Researcher: The target is the damage-inducible protein DinB from Brevibacillus fluminis: MYDFHIWANLTMLNYLQELPAGMYEQELTSVFPTISSVMPHIYVTDRCWLEIMNGTNMSEALEHSNQIKEEIAKAGIADLKELFSQSAEKYREFFATHENMDAAIVVDNPYAGVRENSYAQIVLQVVNHATYHRGNITAMLRQLGHPSTMTEYALYWYTK

The starting nanobody is: QVKLEESGGGLVQAGGSLRLSCAASERLFDNYLVAWFRQAPGAEREFVAVISWKSGSTYYADSVKGRFTISRDNAKVTVYLQMNNLKREDTAVYFCAVSNGNILVRPGLRADYWGQGTQVTVSS

Modelled complex:
Amino acid sequence: MYDFHIWANLTMLNYLQELPAGMYEQELTSVFPTISSVMPHIYVTDRCWLEIMNGTNMSEALEHSNQIKEEIAKAGIADLKELFSQSAEKYREFFATHENMDAAIVVDNPYAGVRENSYAQIVLQVVNHATYHRGNITAMLRQLGHPSTMTEYALYWYTK
Amino acid sequence: QVKLEESGGGLVQAGGSLRLSCAASERLFDNYLVAWFRQAPGAEREFVAVISWKSGSTYYADSVKGRFTISRDNAKVTVYLQMNNLKREDTAVYFCAVSNGNILVRPGLRADYWGQGTQVTVSS
Repeated sequence: MYDFHIWANLTMLNYLQELPAGMYEQELTSVFPTISSVMPHIYVTDRCWLEIMNGTNMSEALEHSNQIKEEIAKAGIADLKELFSQSAEKYREFFATHENMDAAIVVDNPYAGVRENSYAQIVLQVVNHATYHRGNITAMLRQLGHPSTMTEYALYWYTK
Repeated sequence: QVKLEESGGGLVQAGGSLRLSCAASERLFDNYLVAWFRQAPGAEREFVAVISWKSGSTYYADSVKGRFTISRDNAKVTVYLQMNNLKREDTAVYFCAVSNGNILVRPGLRADYWGQGTQVTVSS
């Protein structure tokens, strides 16, 4: 699943890099105000979950996300590609040092309370969250009259 | 730096009750989690219950749900584990633990500070 996540995000970024001038930043009425705001949100959220898996309490990880989100929202696509690549390296380092992904942590969610989640559940959430928001981008592209691109898991099976 | 002292252990008949206490040597910060773990002879240490110091939100291992209650007294800087309807399989050394971050509960254990433990023995 995580290899799909890397492929899907990069595929979307490559597609967005080829959009007509001004479309990436164009304002529209949707869940996000612009297409350009979506991939930065995915990146910041990916980073937040990795901090949590490495032992940071959720409230603190969320605060760190808030501290960087405006800077990341200003990043161009080339910079975002590099940021996602660096994030993927850190996730792979986590996987290399944590052979049992059924291992579980107790996390204090400031909104939902204390609960237990496995690392596998958290990584699935990371993949699922990005898939959800790439769907938003697909709809936003069509609202602007531009063809969308497919980044679904089944397509990934045929790229190996 | 934070020292934890457990007390309240002892010998009790099956079906009986005990209340464990965990006193901290200094004030705990709002974002701390305080947990109870236990270790039976020849077994790995296992998670029992956890409480958020700030909110009082709790979470329990399935094996103790409905029988054990974790609580806190912020003024006394103390966490309690009320253990009711004790069973022979509850026999273990019970450890208090505190973490500023997450607590790893399966497999392996990670917390920032640990107490020395208090013995609970449940006779049949």

Modeller: Every structure and outcome here reflects how a prediction model sees the interface, and none is a laboratory measurement.

Researcher: Numbering sequentially along each chain, what happens with the binder substitutions serine 52 to arginine and arginine 106 to serine?

Modeller: The design comes out far behind in the prediction. Originally, Ser52 hydrogen-bonds to target Asp108, and Arg106 forms a salt bridge with target Glu116. The variant cannot be placed reliably, and this pair alone doesn't show which substitution is responsible.

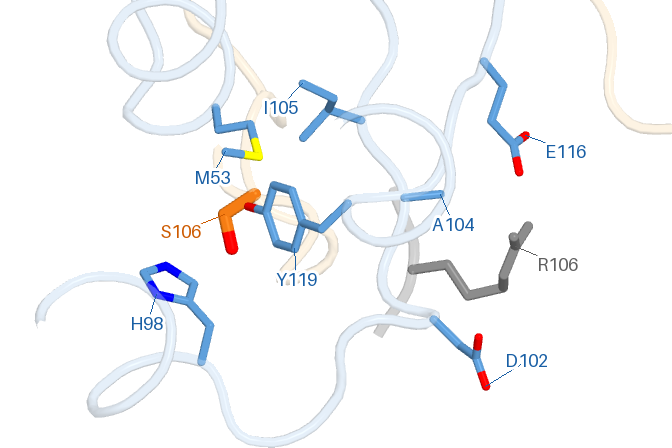
Arginine 106 to serine, overlaid on the earlier pose, with the old side chain gray, the new one orange and target residues including Ala104 and Glu116 blue. In every panel, a dashed line is a polar contact in that particular model; the text goes by what most predictions agree on, which may be fewer bonds.

Researcher: What about leucine 104 to lysine with valine 105 to isoleucine?

Modeller: Computed binding goes up, making this the reference. In CDR3, Leu104 rested against target Ile105, whereas lysine lightly brushes that residue and its surroundings. Binder Ile105 keeps valine's contacts, including a backbone hydrogen bond with target Ala104. The contacts don't explain the gain.

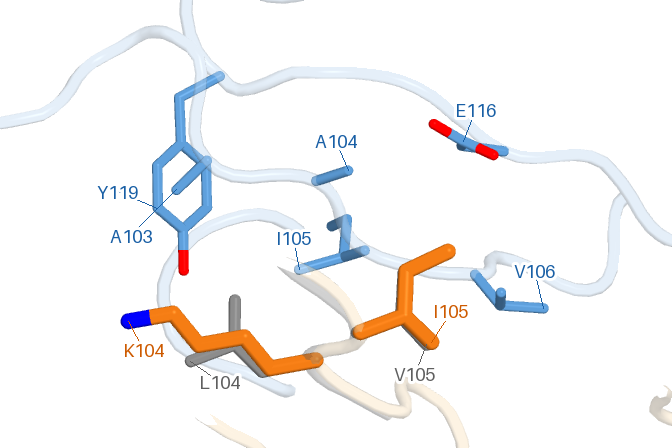
Leucine 104 to lysine and valine 105 to isoleucine, beside target Ala104, Ile105 and Tyr119.

Researcher: And serine 52 to glycine with asparagine 100 to isoleucine?

Modeller: That falls behind the reference in the prediction. Glycine lacks the hydroxyl that bonds to target Asp108, and isoleucine replaces a polar residue near target Asn57. Either could matter, but there is no dependable pose to inspect.

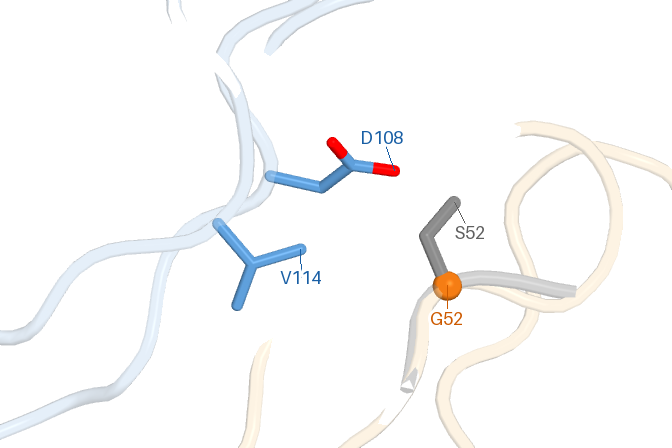
Serine 52 to glycine, overlaid on the earlier pose near target Asp108 and Val114.

Researcher: How does serine 52 to alanine fare alone?

Modeller: Computed binding drops sharply, and the binder's placement becomes uncertain. Alanine removes only the hydroxyl, which suggests that this CDR2 hydrogen bond to target Asp108 is important.

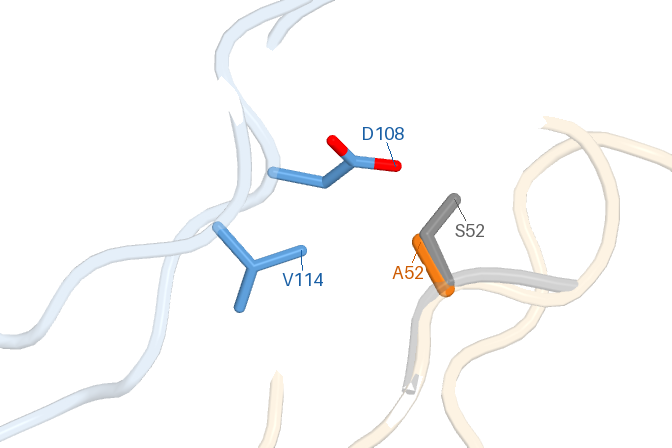
Serine 52 to alanine, superimposed on the earlier pose beside target Asp108 and Val114.

Researcher: What does tyrosine 59 to lysine do?

Modeller: The modelled interface deteriorates. Tyr59 in CDR2 lies across the target strand at Val114, Arg115 and Glu116, hydrogen-bonding to the glutamate. Lysine retains only packing against Glu116, so a complementary charge apparently cannot replace the broad ring and its hydroxyl.

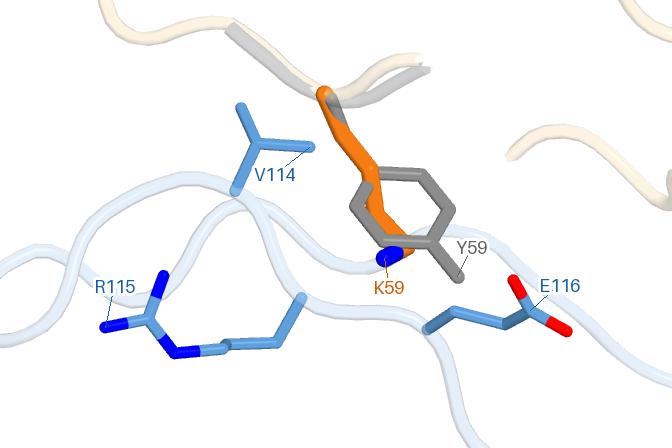
Tyrosine 59 to lysine, with target Val114, Arg115 and Glu116.

Researcher: And isoleucine 103 to leucine?

Modeller: It is expected to reduce affinity. Ile103 in CDR3 pairs its backbone with target Val106. A beta-branched side chain may favor that extended conformation, though the leucine design gives no trustworthy pose to check.

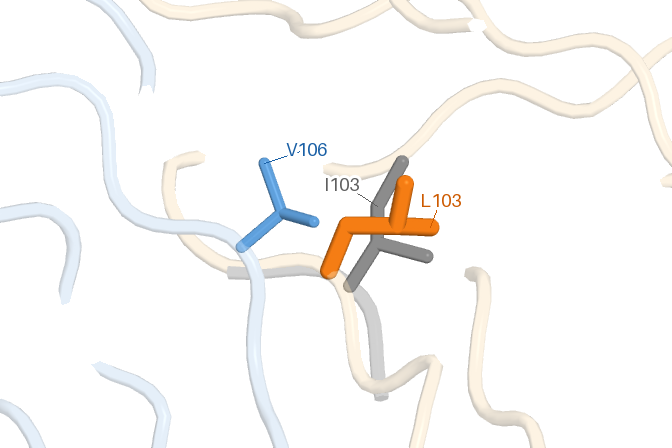
Isoleucine 103 to leucine, overlaid on the earlier pose beside target Val106.

Researcher: In CDR1, what about leucine 33 to histidine?

Modeller: This design comes out behind in the prediction. Histidine keeps leucine's packing against target Asp108 and adds a hydrogen bond to it. Elsewhere, binder Ile103 gains contact with target Val106, while binder Asn31 loses target Asn57. These mixed changes offer no clear explanation.

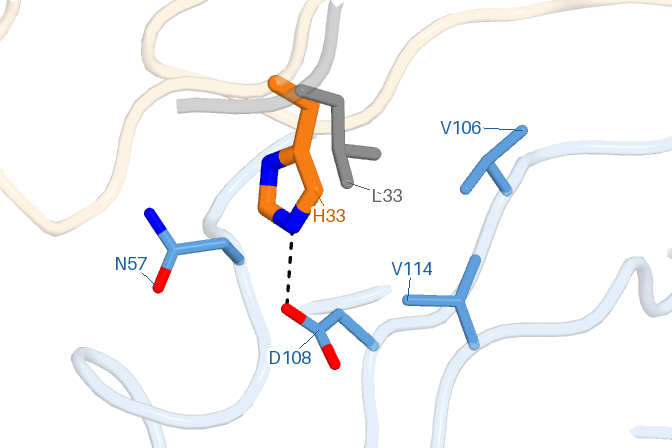
Leucine 33 to histidine, near target Asn57, Val106 and Asp108.

Researcher: What happens with serine 52 to arginine by itself?

Modeller: The modelled interface deteriorates severely, leaving no reliable placement. Arginine could in principle pair with target Asp108, but it is probably too long to take over serine's close hydrogen bond.

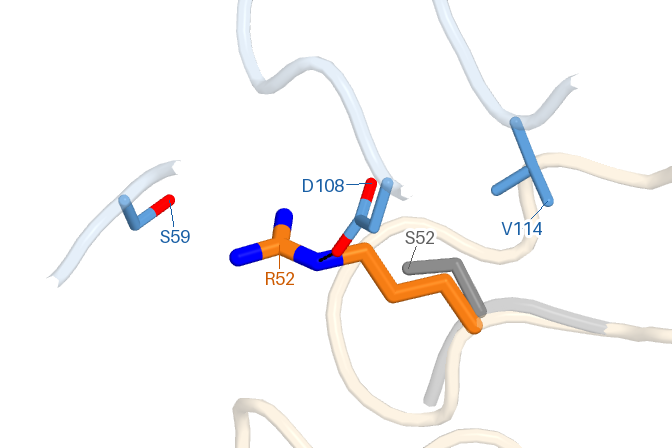
Serine 52 to arginine, with target Ser59, Asp108 and Val114.

Researcher: How about lysine 104 to threonine with arginine 106 to serine?

Modeller: Computed binding goes down. Thr104, like lysine, makes only glancing contacts. Ser106 keeps the backbone bond with target Ala104 but loses the packing there and the salt bridge to target Glu116. Binder Tyr59 also loses target Arg115, while binder Ile103 gains target Val106. The missing bridge is a plausible cause, but isn't isolated.

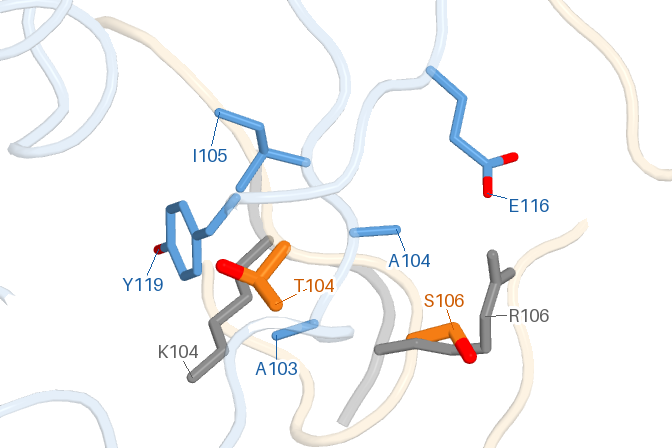
Lysine 104 to threonine and arginine 106 to serine, near target Ala104, Glu116 and Tyr119.

Researcher: And proline 107 to glycine?

Modeller: The modelled interface improves, and Gly107 joins the reference. Proline's packing against target Asn100 and Ala103 mostly disappears, but neighboring binder Arg106 gains a hydrogen bond to the backbone of target Asp102. A more flexible loop may let the arginine settle there.

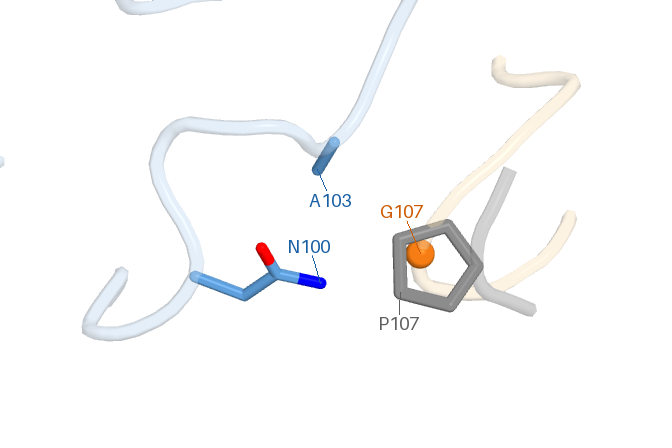
Proline 107 to glycine, beside target Asn100 and Ala103.

Researcher: What does threonine 58 to phenylalanine do?

Modeller: It is expected to reduce affinity greatly. Thr58 only grazes target Val114 and Arg115, and the variant has no convincing pose, so contacts don't explain it. The bulky ring might disturb CDR2 itself.

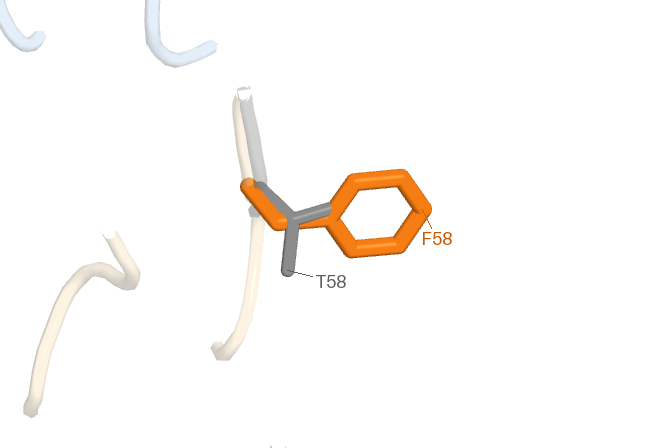
Threonine 58 to phenylalanine, overlaid on the earlier pose.

Researcher: And lysine 104 to tyrosine?

Modeller: The prediction puts it far behind. In the current reference, Lys104 packs against target Ile105; with tyrosine, the docking is uncertain. Perhaps a rigid ring fits poorly where leucine and lysine are accommodated.

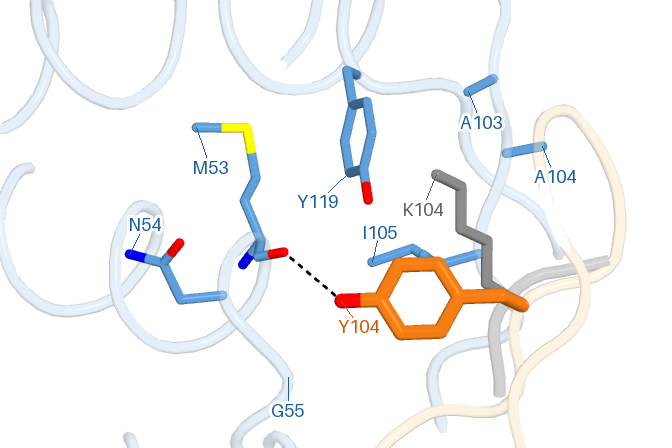
Lysine 104 to tyrosine, near target Gly55, Ile105 and Tyr119.

Researcher: What about the reversion of isoleucine 105 to valine?

Modeller: Computed binding is essentially unchanged, and the reference keeps isoleucine. Both residues make the backbone bond with target Ala104 and pack against target Ala104, Val106 and Glu116. This hints that Lys104 supplied the earlier paired gain, although the loop has since changed.

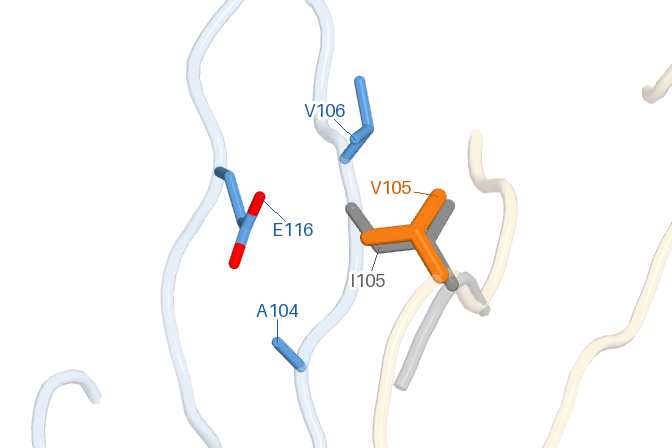
Isoleucine 105 to valine, with target Ala104, Val106 and Glu116.

Researcher: How does glycine 101 to arginine fare?

Modeller: It comes out ahead in the prediction and is carried forward. Glycine only skimmed target Gly55 and Asn57. Arginine packs against Gly55 and hydrogen-bonds to the backbone of target Asn54, probably giving CDR3 a better hold on this loop.

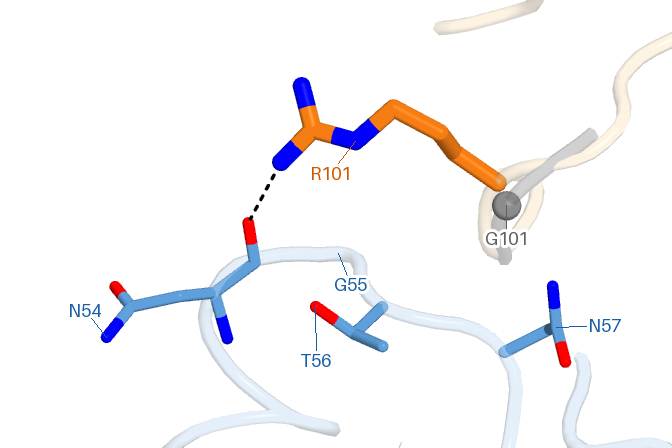
Glycine 101 to arginine, beside target Asn54, Gly55 and Asn57.

Researcher: And arginine 110 to glutamine?

Modeller: The prediction comes out about level, so Arg110 stays. Its faint contacts with target Gly55, Ile105 and Tyr119 fade with glutamine, suggesting that this CDR3 position contributes little.

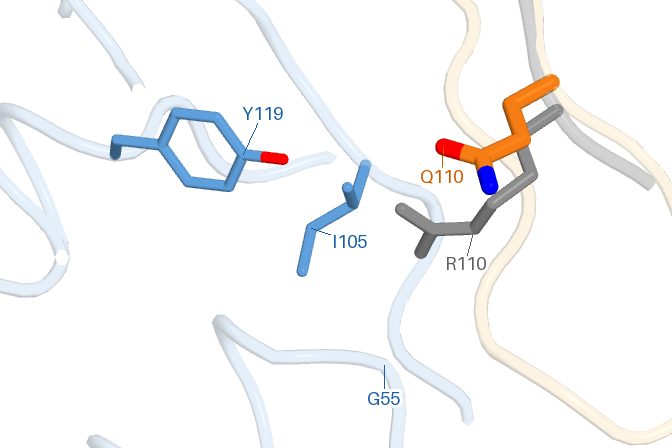
Arginine 110 to glutamine, near target Gly55, Ile105 and Tyr119.

Researcher: What about asparagine 31 to aspartate with arginine 106 to tryptophan?

Modeller: Computed binding falls steeply. Asp31 in CDR1 exchanges packing against target Asn57 for a hydrogen bond, but brings negative charge near target Glu60. Trp106 keeps the backbone pairing and packs against target Ala103 and Ala104, yet loses the reference's salt bridges to target Asp102 and Glu116 and its bond to the Asp102 backbone. Binder Leu33 also loses target Val106. Both substitutions seem poorly suited to an acidic surface, and their effects can't be separated.

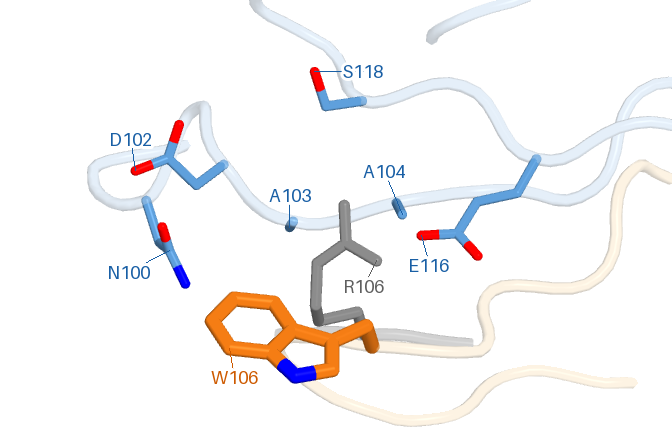
Arginine 106 to tryptophan, with target Asp102, Ala103, Ala104 and Glu116.

Researcher: And leucine 33 to threonine with asparagine 100 to arginine?

Modeller: The pair is expected to enhance affinity and enters the reference. Arg100 keeps the backbone hydrogen bond to target Asn57 and adds a salt bridge with target Glu60. Thr33 still contacts target Asp108. Packing on target Val106 shifts from binder positions 33 and 105 to Ile103, and binder Asn102 gains a bond to the backbone of target Gly55. The new bridge may help, but neither substitution is tested alone.

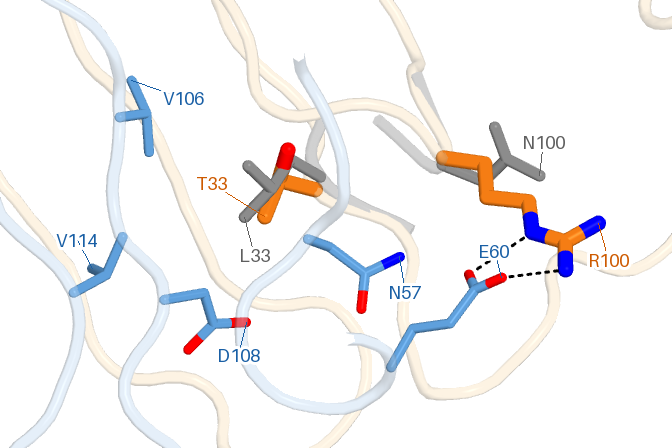
Leucine 33 to threonine and asparagine 100 to arginine, near target Asn57, Glu60 and Asp108.

Researcher: Which design is best overall?

Modeller: That one, which is far ahead of the start in the prediction and has a confidently modelled interface. It carries Thr33, Arg100, Arg101, Lys104, Ile105 and Gly107: QVKLEESGGGLVQAGGSLRLSCAASERLFDNYTVAWFRQAPGAEREFVAVISWKSGSTYYADSVKGRFTISRDNAKVTVYLQMNNLKREDTAVYFCAVSRRNIKIRGGLRADYWGQGTQVTVSS

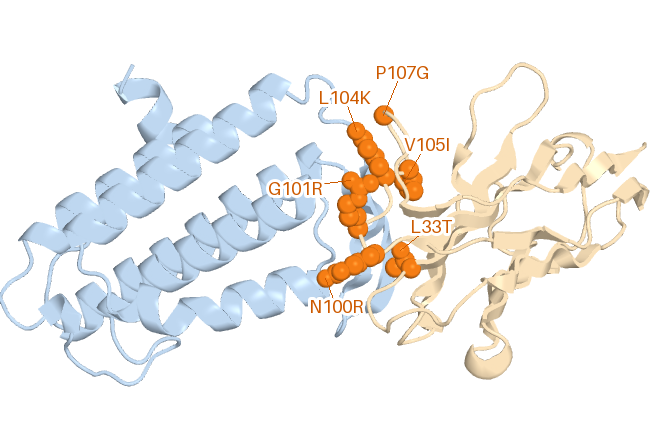
The whole final complex, with the target pale blue, the binder pale orange and side chains that differ from the start as orange spheres.

Researcher: What does this target want from a binder?

Modeller: The predictions favor a CDR3 whose backbone pairs with the target strand from Ala104 to Val106, with binder Asn102 bonding to the backbone around target Gly55. Within CDR3, they prefer isoleucine at 103, probably lysine at 104, either valine or isoleucine at 105, and flexible glycine at 107. Arginine appears useful where it has a partner: at 100 facing target Glu60, at 101 reaching the target's Asn54 backbone, and at 106 between target Asp102 and Glu116. In CDR2, they favor the small hydroxyl of Ser52 for target Asp108 and the ring of Tyr59 across target Val114 to Glu116.

On the binder, the predictions argue against replacing Ser52, putting aromatic rings at 58 or 104, or using histidine at 33. Removing Arg106 or placing an acid at 31 also looks unfavorable, though that evidence comes only from paired substitutions.